The target is an Rrf2 family transcriptional regulator.

Target sequence: MRLTAYTNYALRTLMFCALHPGQLVRMEDVSDAYGISRAHLLKAARQLGQLGYLENVRGRSGGVRLGRTPDEIVIGEVVRHTEGDLELVECFNPESNTCPLIGVCKLSVLFRAGLKAFFAELDKVTLADMIADGPVLIERLMANQATQQAMQSAGHD

Starting minibinder sequence: NELKEKLAELYELIKNYDSDVSGEIEYLYMDILDMIENMEDEDKEEYEKMLEELGEMYEEAVKANQ

A model of the two together, with the target as the first chain:
Amino acid sequence: MRLTAYTNYALRTLMFCALHPGQLVRMEDVSDAYGISRAHLLKAARQLGQLGYLENVRGRSGGVRLGRTPDEIVIGEVVRHTEGDLELVECFNPESNTCPLIGVCKLSVLFRAGLKAFFAELDKVTLADMIADGPVLIERLMANQATQQAMQSAGHD
Amino acid sequence: NELKEKLAELYELIKNYDSDVSGEIEYLYMDILDMIENMEDEDKEEYEKMLEELGEMYEEAVKANQ
């Protein structure tokens, strides 16, 4: 099973915003910290805004900030929104399924139980829990940003 | 039309990039994304390509100012 890169960008954006409480964040800042394309981050930020996880503020001093408190943002809920349908196997979708064992297959039951267990773990955790070690996380992001900038300077005239 | 006007505005902001306008660039970029998502499928591809090119210009402008 593989979550999409889009879900990863969304979660990283939320964590970055949570680590900078009371501040407007730009995708330029997130990109500098993580080394992710600004265009990809802007797509994620737009969806997070539509879902109410982020608030967009217009203007020269604008940016995004959390639209909810970190303890109100459940990780499993975010992943459900950003992944859409998680059709791990063909038989999860009855309209496109070609397996003749549908309805009696023990393997299908096992896969559904696994997916349920995956989200049960994610549903126990909030964004606040993910950033509980905030100073450590900020230090790692600052160190990564310095490495990225050093690599860019080495490649520029 | 309104979408073309916003694309032209985005182009000018990126062409004259300054870190002080990055918030305006990003807001407008996301606003244009919303407009494209709500339009007829047959028209989307042209505008998606234009926005993608502007996104690449934004990346280059930021790099040149670091």

Every structure and binding outcome here comes from computational prediction, not from measurement.

## Variant 1: E37->D

In helix 2 of the starting design, our first parent, E37 only grazes target R46. The short version for E37->D: likely no change in predicted binding. The shorter aspartate forms a salt bridge with R46, but packing elsewhere against target G59 and E28 is lost, perhaps cancelling the gain. The parent stays.

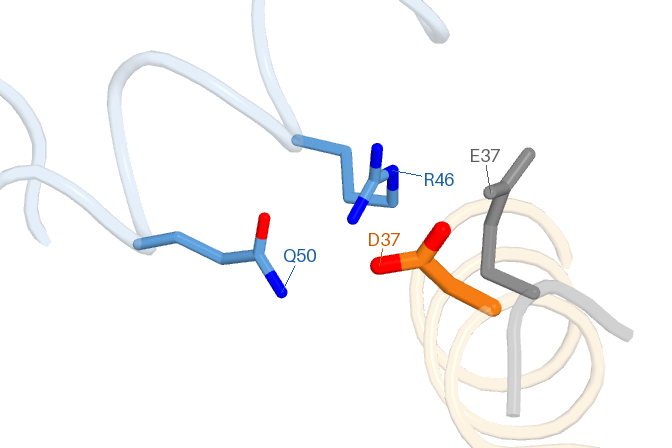
E37->D near target R46 and Q50, with the old side chain gray, the new one orange and target residues blue. Throughout, dashed lines are the polar contacts of just the one model drawn; a bond that most other predictions lack is treated as absent in the text.

## Variant 2: S19->K and E59->D

Binder loop residue S19 makes a backbone hydrogen bond to target R26. In helix 3, E59 packs against target R38, forms a salt bridge with it and hydrogen bonds to its backbone. The S19->K, E59->D variant is predicted to bind more avidly than the parent, and replaces it. Both new residues keep the old interactions, so the contacts don't explain the gain, and neither mutation can take sole credit.

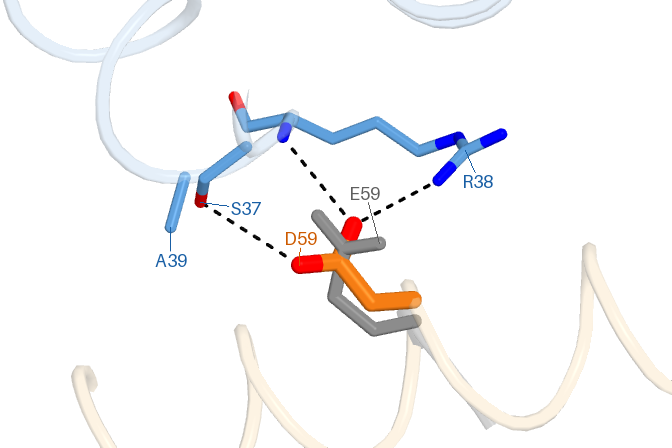
E59->D beside target S37, R38 and A39.

## Variant 3: E24->R and Y58->F

Binder E24, in helix 2, lies against target G59 and R60, while Y58, in helix 3, rests on target R38 and L42. Think of E24->R with Y58->F as a large downgrade to predicted binding. F58 keeps both partners, but R24 finds no stable contact, and binder Y17, K19 and S22 each lose a hydrogen bond. Repulsion from target R60 is a plausible cause, though the missing tyrosine hydroxyl may also matter.

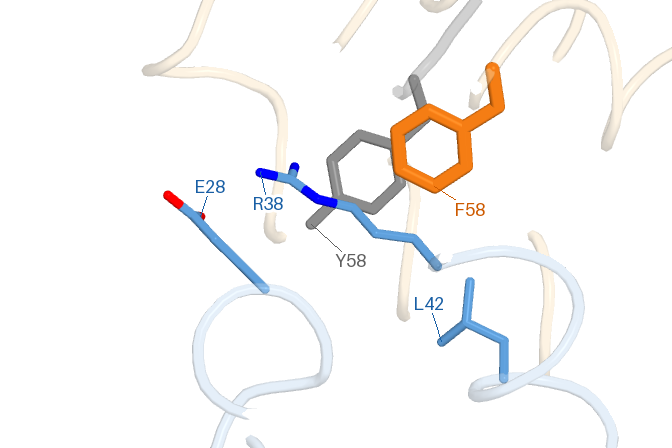
Y58->F with target E28, R38 and L42.

## Variant 4: E26->F and D34->S

In helix 2, binder E26 touches target R26, M27 and L42 and hydrogen bonds to the backbone of M27 and E28. Binder D34 forms a salt bridge with target R46 and a hydrogen bond with Q50. The short version for E26->F with D34->S: much worse predicted binding. The complex can no longer be modelled reliably. A phenylalanine side chain cannot make glutamate's hydrogen bonds, a likely problem, but the two mutations aren't separated here.

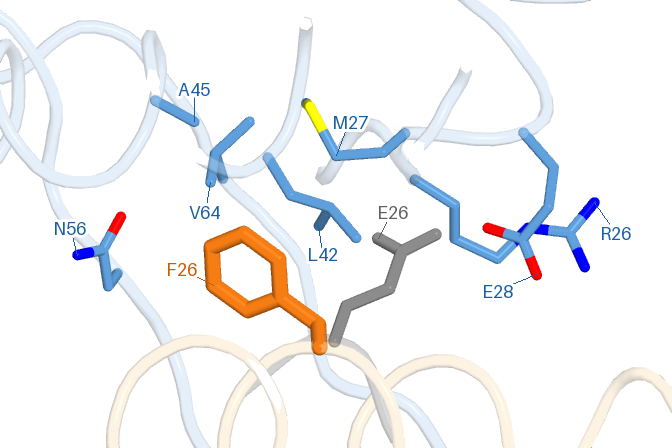
E26->F among target R26, M27, E28 and L42.

## Variant 5: Y29->L

Binder Y29, in helix 2, covers target A39 and L42. The Y29->L variant is expected to bind far less avidly than the parent. Leucine reaches only L42, and binder M30 loses touch with target A45. This nonpolar patch may prefer a broad ring to a shorter, branched side chain.

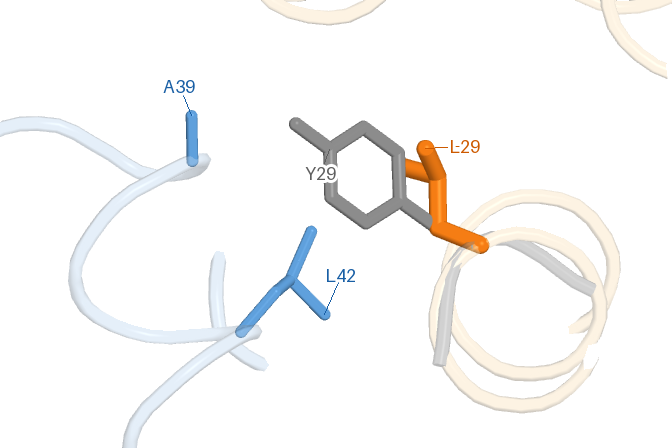
Y29->L beside target A39 and L42.

## Variant 6: E26->D

Binder E26 hydrogen bonds to the backbone of target M27 and E28, despite E28's nearby negative charge. Think of E26->D as a downgrade to modelled binding. Aspartate still touches target M27 and L42 but loses both hydrogen bonds, and binder D59 loses its salt bridge to target R38. With the charge unchanged, the likely issue is reach.

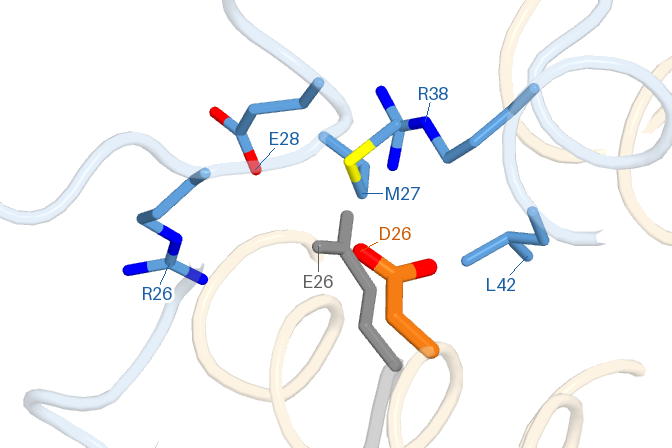
E26->D with target R26, M27, E28, R38 and L42.

## Variant 7: Y58->W

The ring of binder Y58 sits against target R38 and L42. The short version for Y58->W: binding is predicted to worsen. Tryptophan keeps those partners, but binder S22 loses its hydrogen bond to target R26, and binder D59 and V62 lose some packing. The bigger ring may nudge its neighbours out of place.

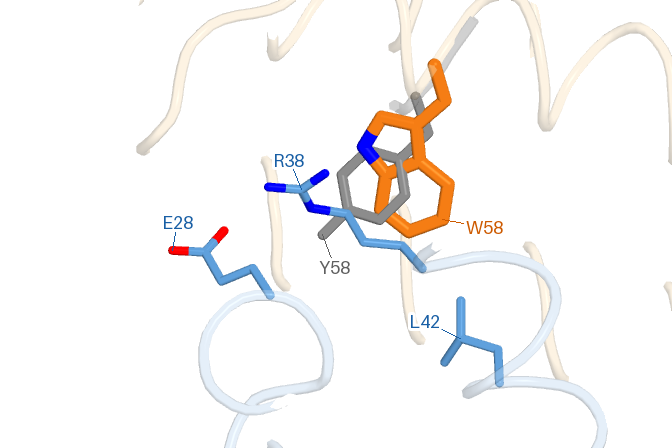
Y58->W near target E28, R38 and L42.

## Variant 8: D34->T

Binder D34 packs against target R46, pairs with its charge and hydrogen bonds to target Q50. The D34->T variant is predicted to bind more avidly than the parent, and is carried forward. Threonine makes just a hydrogen bond to R46, so the contacts alone don't explain the improvement. A negative charge appears unnecessary here, even beside an arginine.

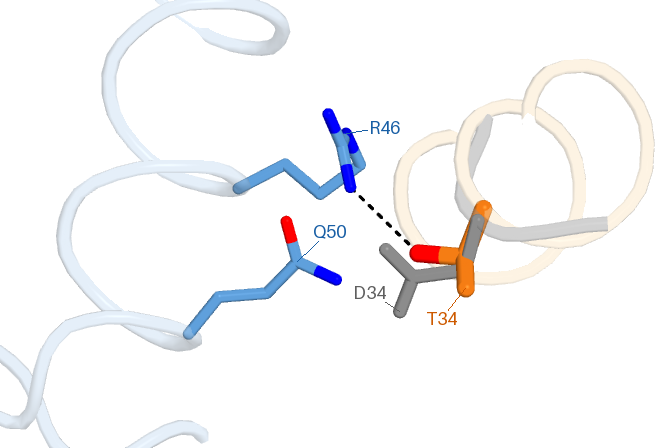
D34->T beside target R46 and Q50.

## Variant 9: V62->A

Binder V62, in helix 3, leans on target E28 and R38. Think of V62->A as an upgrade to predicted binding, and our new parent. Alanine keeps both contacts, while binder D59 gains packing against target S37. The smaller side chain may let helix 3 settle closer.

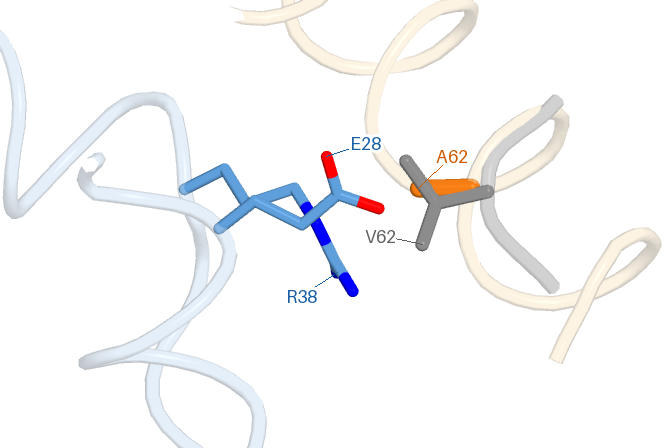
V62->A with target E28 and R38.

## Variant 10: E26->V and Y29->I

Binder E26 holds the target backbone at M27 and E28, and both it and binder Y29 touch target L42. The short version for E26->V with Y29->I: far worse computed binding. No trustworthy binding arrangement emerges. Losing the carboxylate and the ring could both hurt, as could adding two beta-branched residues to one helix.

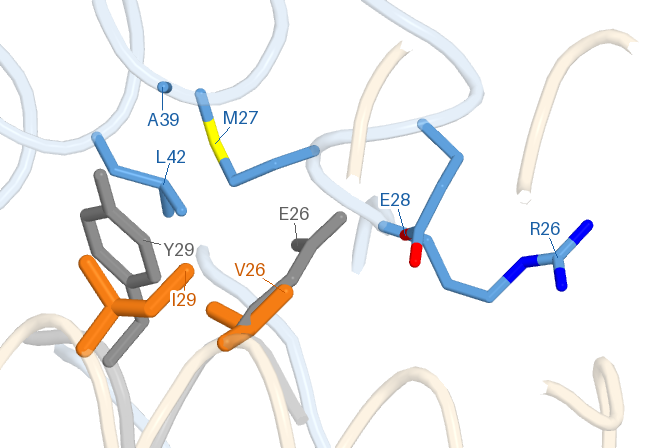
E26->V and Y29->I near target R26, M27, E28, A39 and L42.

## Variant 11: V21->G

Binder V21, in the loop before helix 2, only brushes target R60. The V21->G variant is expected to bind far less avidly than the parent. Glycine has no lasting contact, and the interface shifts: binder Y17 trades target E28 for R38, and binder K19 and E26 let go of target R26. New bonds to target R58 and G59 don't compensate. Glycine's flexibility probably unsettles the loop.

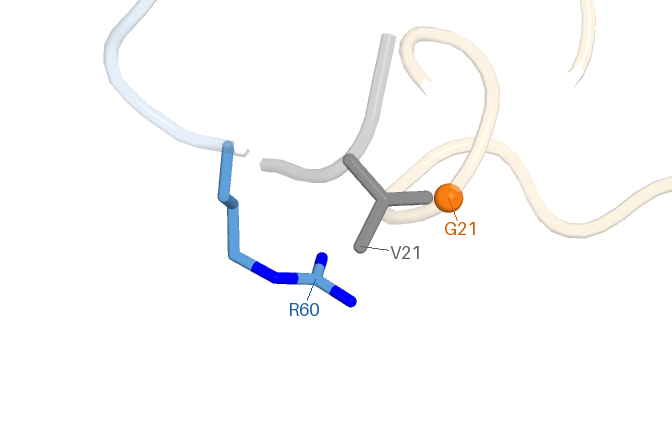
V21->G near target R60.

## Variant 12: K19->S and M30->L

Binder K19 has a backbone hydrogen bond to target R26, while M30, in helix 2, nestles against target L42, A45 and R46. Think of K19->S with M30->L as a predicted downgrade to binding. Serine only skims R26, whereas leucine keeps methionine's partners. Either the lost bond or leucine's branched shape could be responsible.

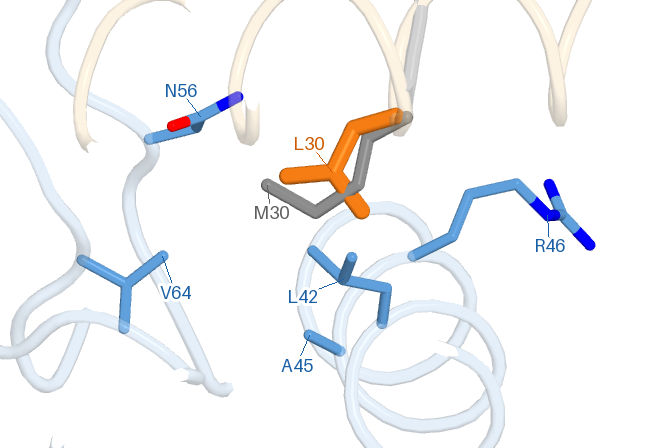
M30->L among target L42, A45, R46, N56 and V64.

## Variant 13: E26->D and M30->L

Binder E26 bonds to the backbone of target M27 and E28, and one helical turn away, binder M30 meets target L42, A45 and R46. The short version for E26->D with M30->L: much weaker predicted binding. Aspartate keeps the M27 bond but loses the E28 bond and contact with target R26. Leucine adds contact with target N56, though touching more residues need not mean fitting better.

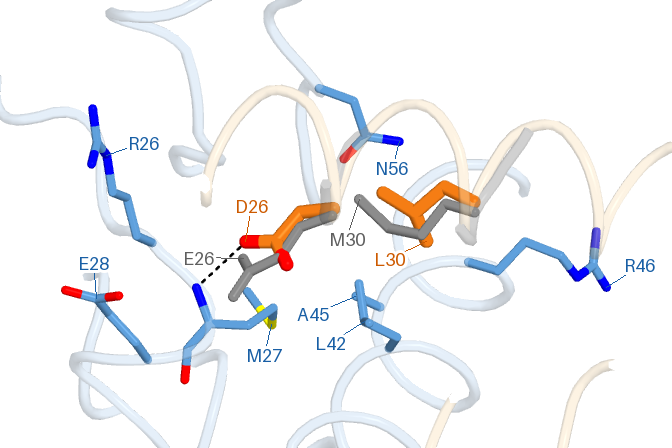
E26->D and M30->L with target R26, M27, E28, L42, A45, R46 and N56.

## Variant 14: D20->E

Binder loop residue D20 makes glancing contact with target R60. The D20->E variant is predicted to bind about as well as the parent, which stays. The longer glutamate forms a salt bridge with R60, but the cost of holding two flexible side chains still may offset it.

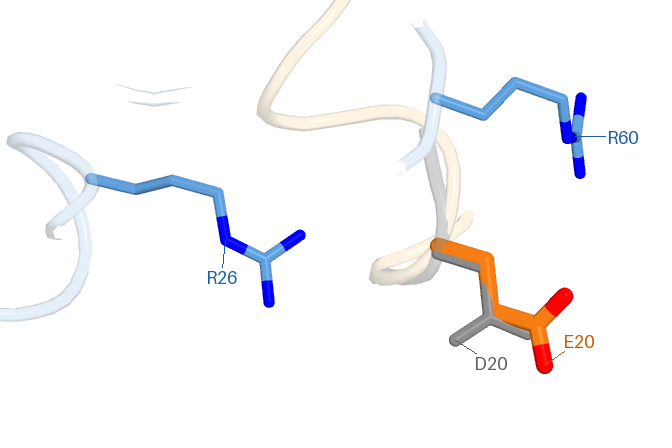
D20->E near target R26 and R60.

## Variant 15: E37->D

In the current parent, binder E37 already has a salt bridge to target R46. Think of E37->D as neutral for predicted binding. Aspartate preserves the bridge, suggesting that either length serves. The parent keeps E37.

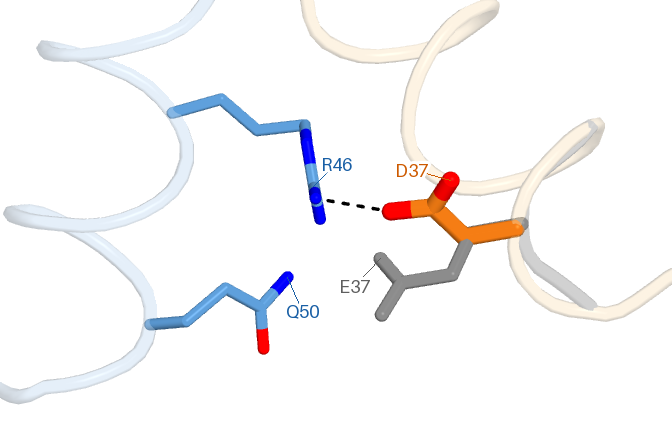
E37->D beside target R46 and Q50.

## Variant 16: E26->D

This time binder E26, still bonded to the backbone of target M27 and E28, is shortened with binder M30 left intact. The E26->D variant is expected to bind less avidly than the parent. Aspartate again misses the E28 bond and target R26, probably for lack of reach, and contacts gained elsewhere don't rescue it. The drop is smaller than in variant 13, suggesting that M30->L added to the damage there.

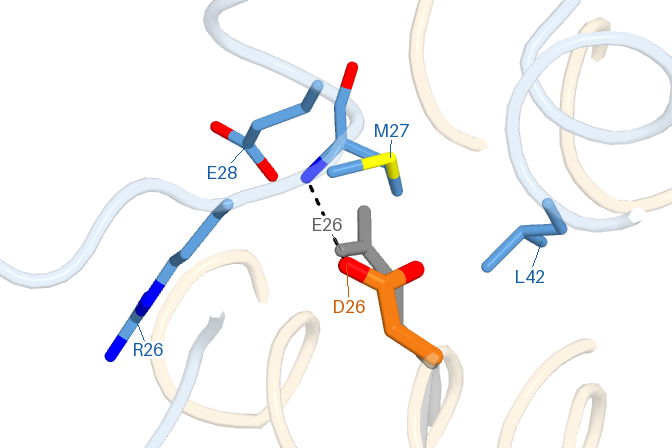
E26->D with target R26, M27, E28 and L42.

## What this target wants

The best design is variant 9, which carries S19->K, D34->T, E59->D and V62->A and is predicted to bind far better than the start.

Final sequence: NELKEKLAELYELIKNYDKDVSGEIEYLYMDILTMIENMEDEDKEEYEKMLEELGEMYDEAAKANQ

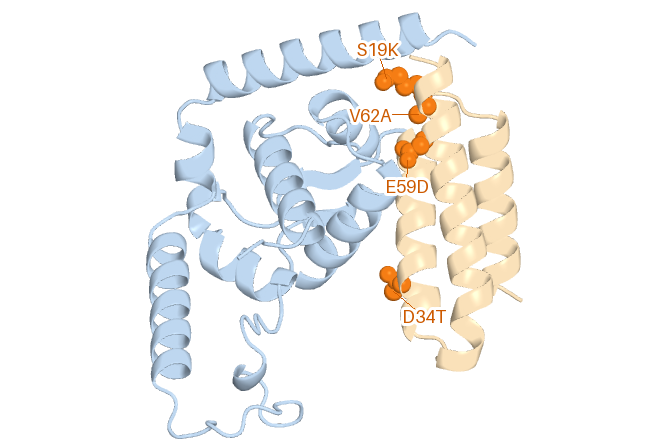
The final complex, with the target pale blue, the binder pale orange and side chains that differ from the start as orange spheres.

The predictions favor an interface built around binder helix 2. Position 26 wants glutamate, long enough to reach the backbone of both target M27 and E28. Aromatic Y29 and flexible M30 suit the nonpolar patch around target L42. Facing target R46, neutral threonine is preferred to aspartate at binder position 34, and either acid works at 37. Binder Y27 and L33 add packing, but were never varied.

In helix 3, the predictions favor tyrosine at 58, an acid at 59 and a small alanine at 62, all meeting target R38. Binder Y17, K19 and S22 supply hydrogen bonds to target R26 and E28, although the benefit of K19 and D59 is seen only as a pair.

They argue against shortening E26, leucine at 29 and probably 30, tryptophan at 58 and glycine at 21. Arginine at 24 and nonpolar residues at 26 are also suspect, though tried only alongside other mutations. An extra salt bridge at binder position 20 or 37 is not enough to improve predicted binding.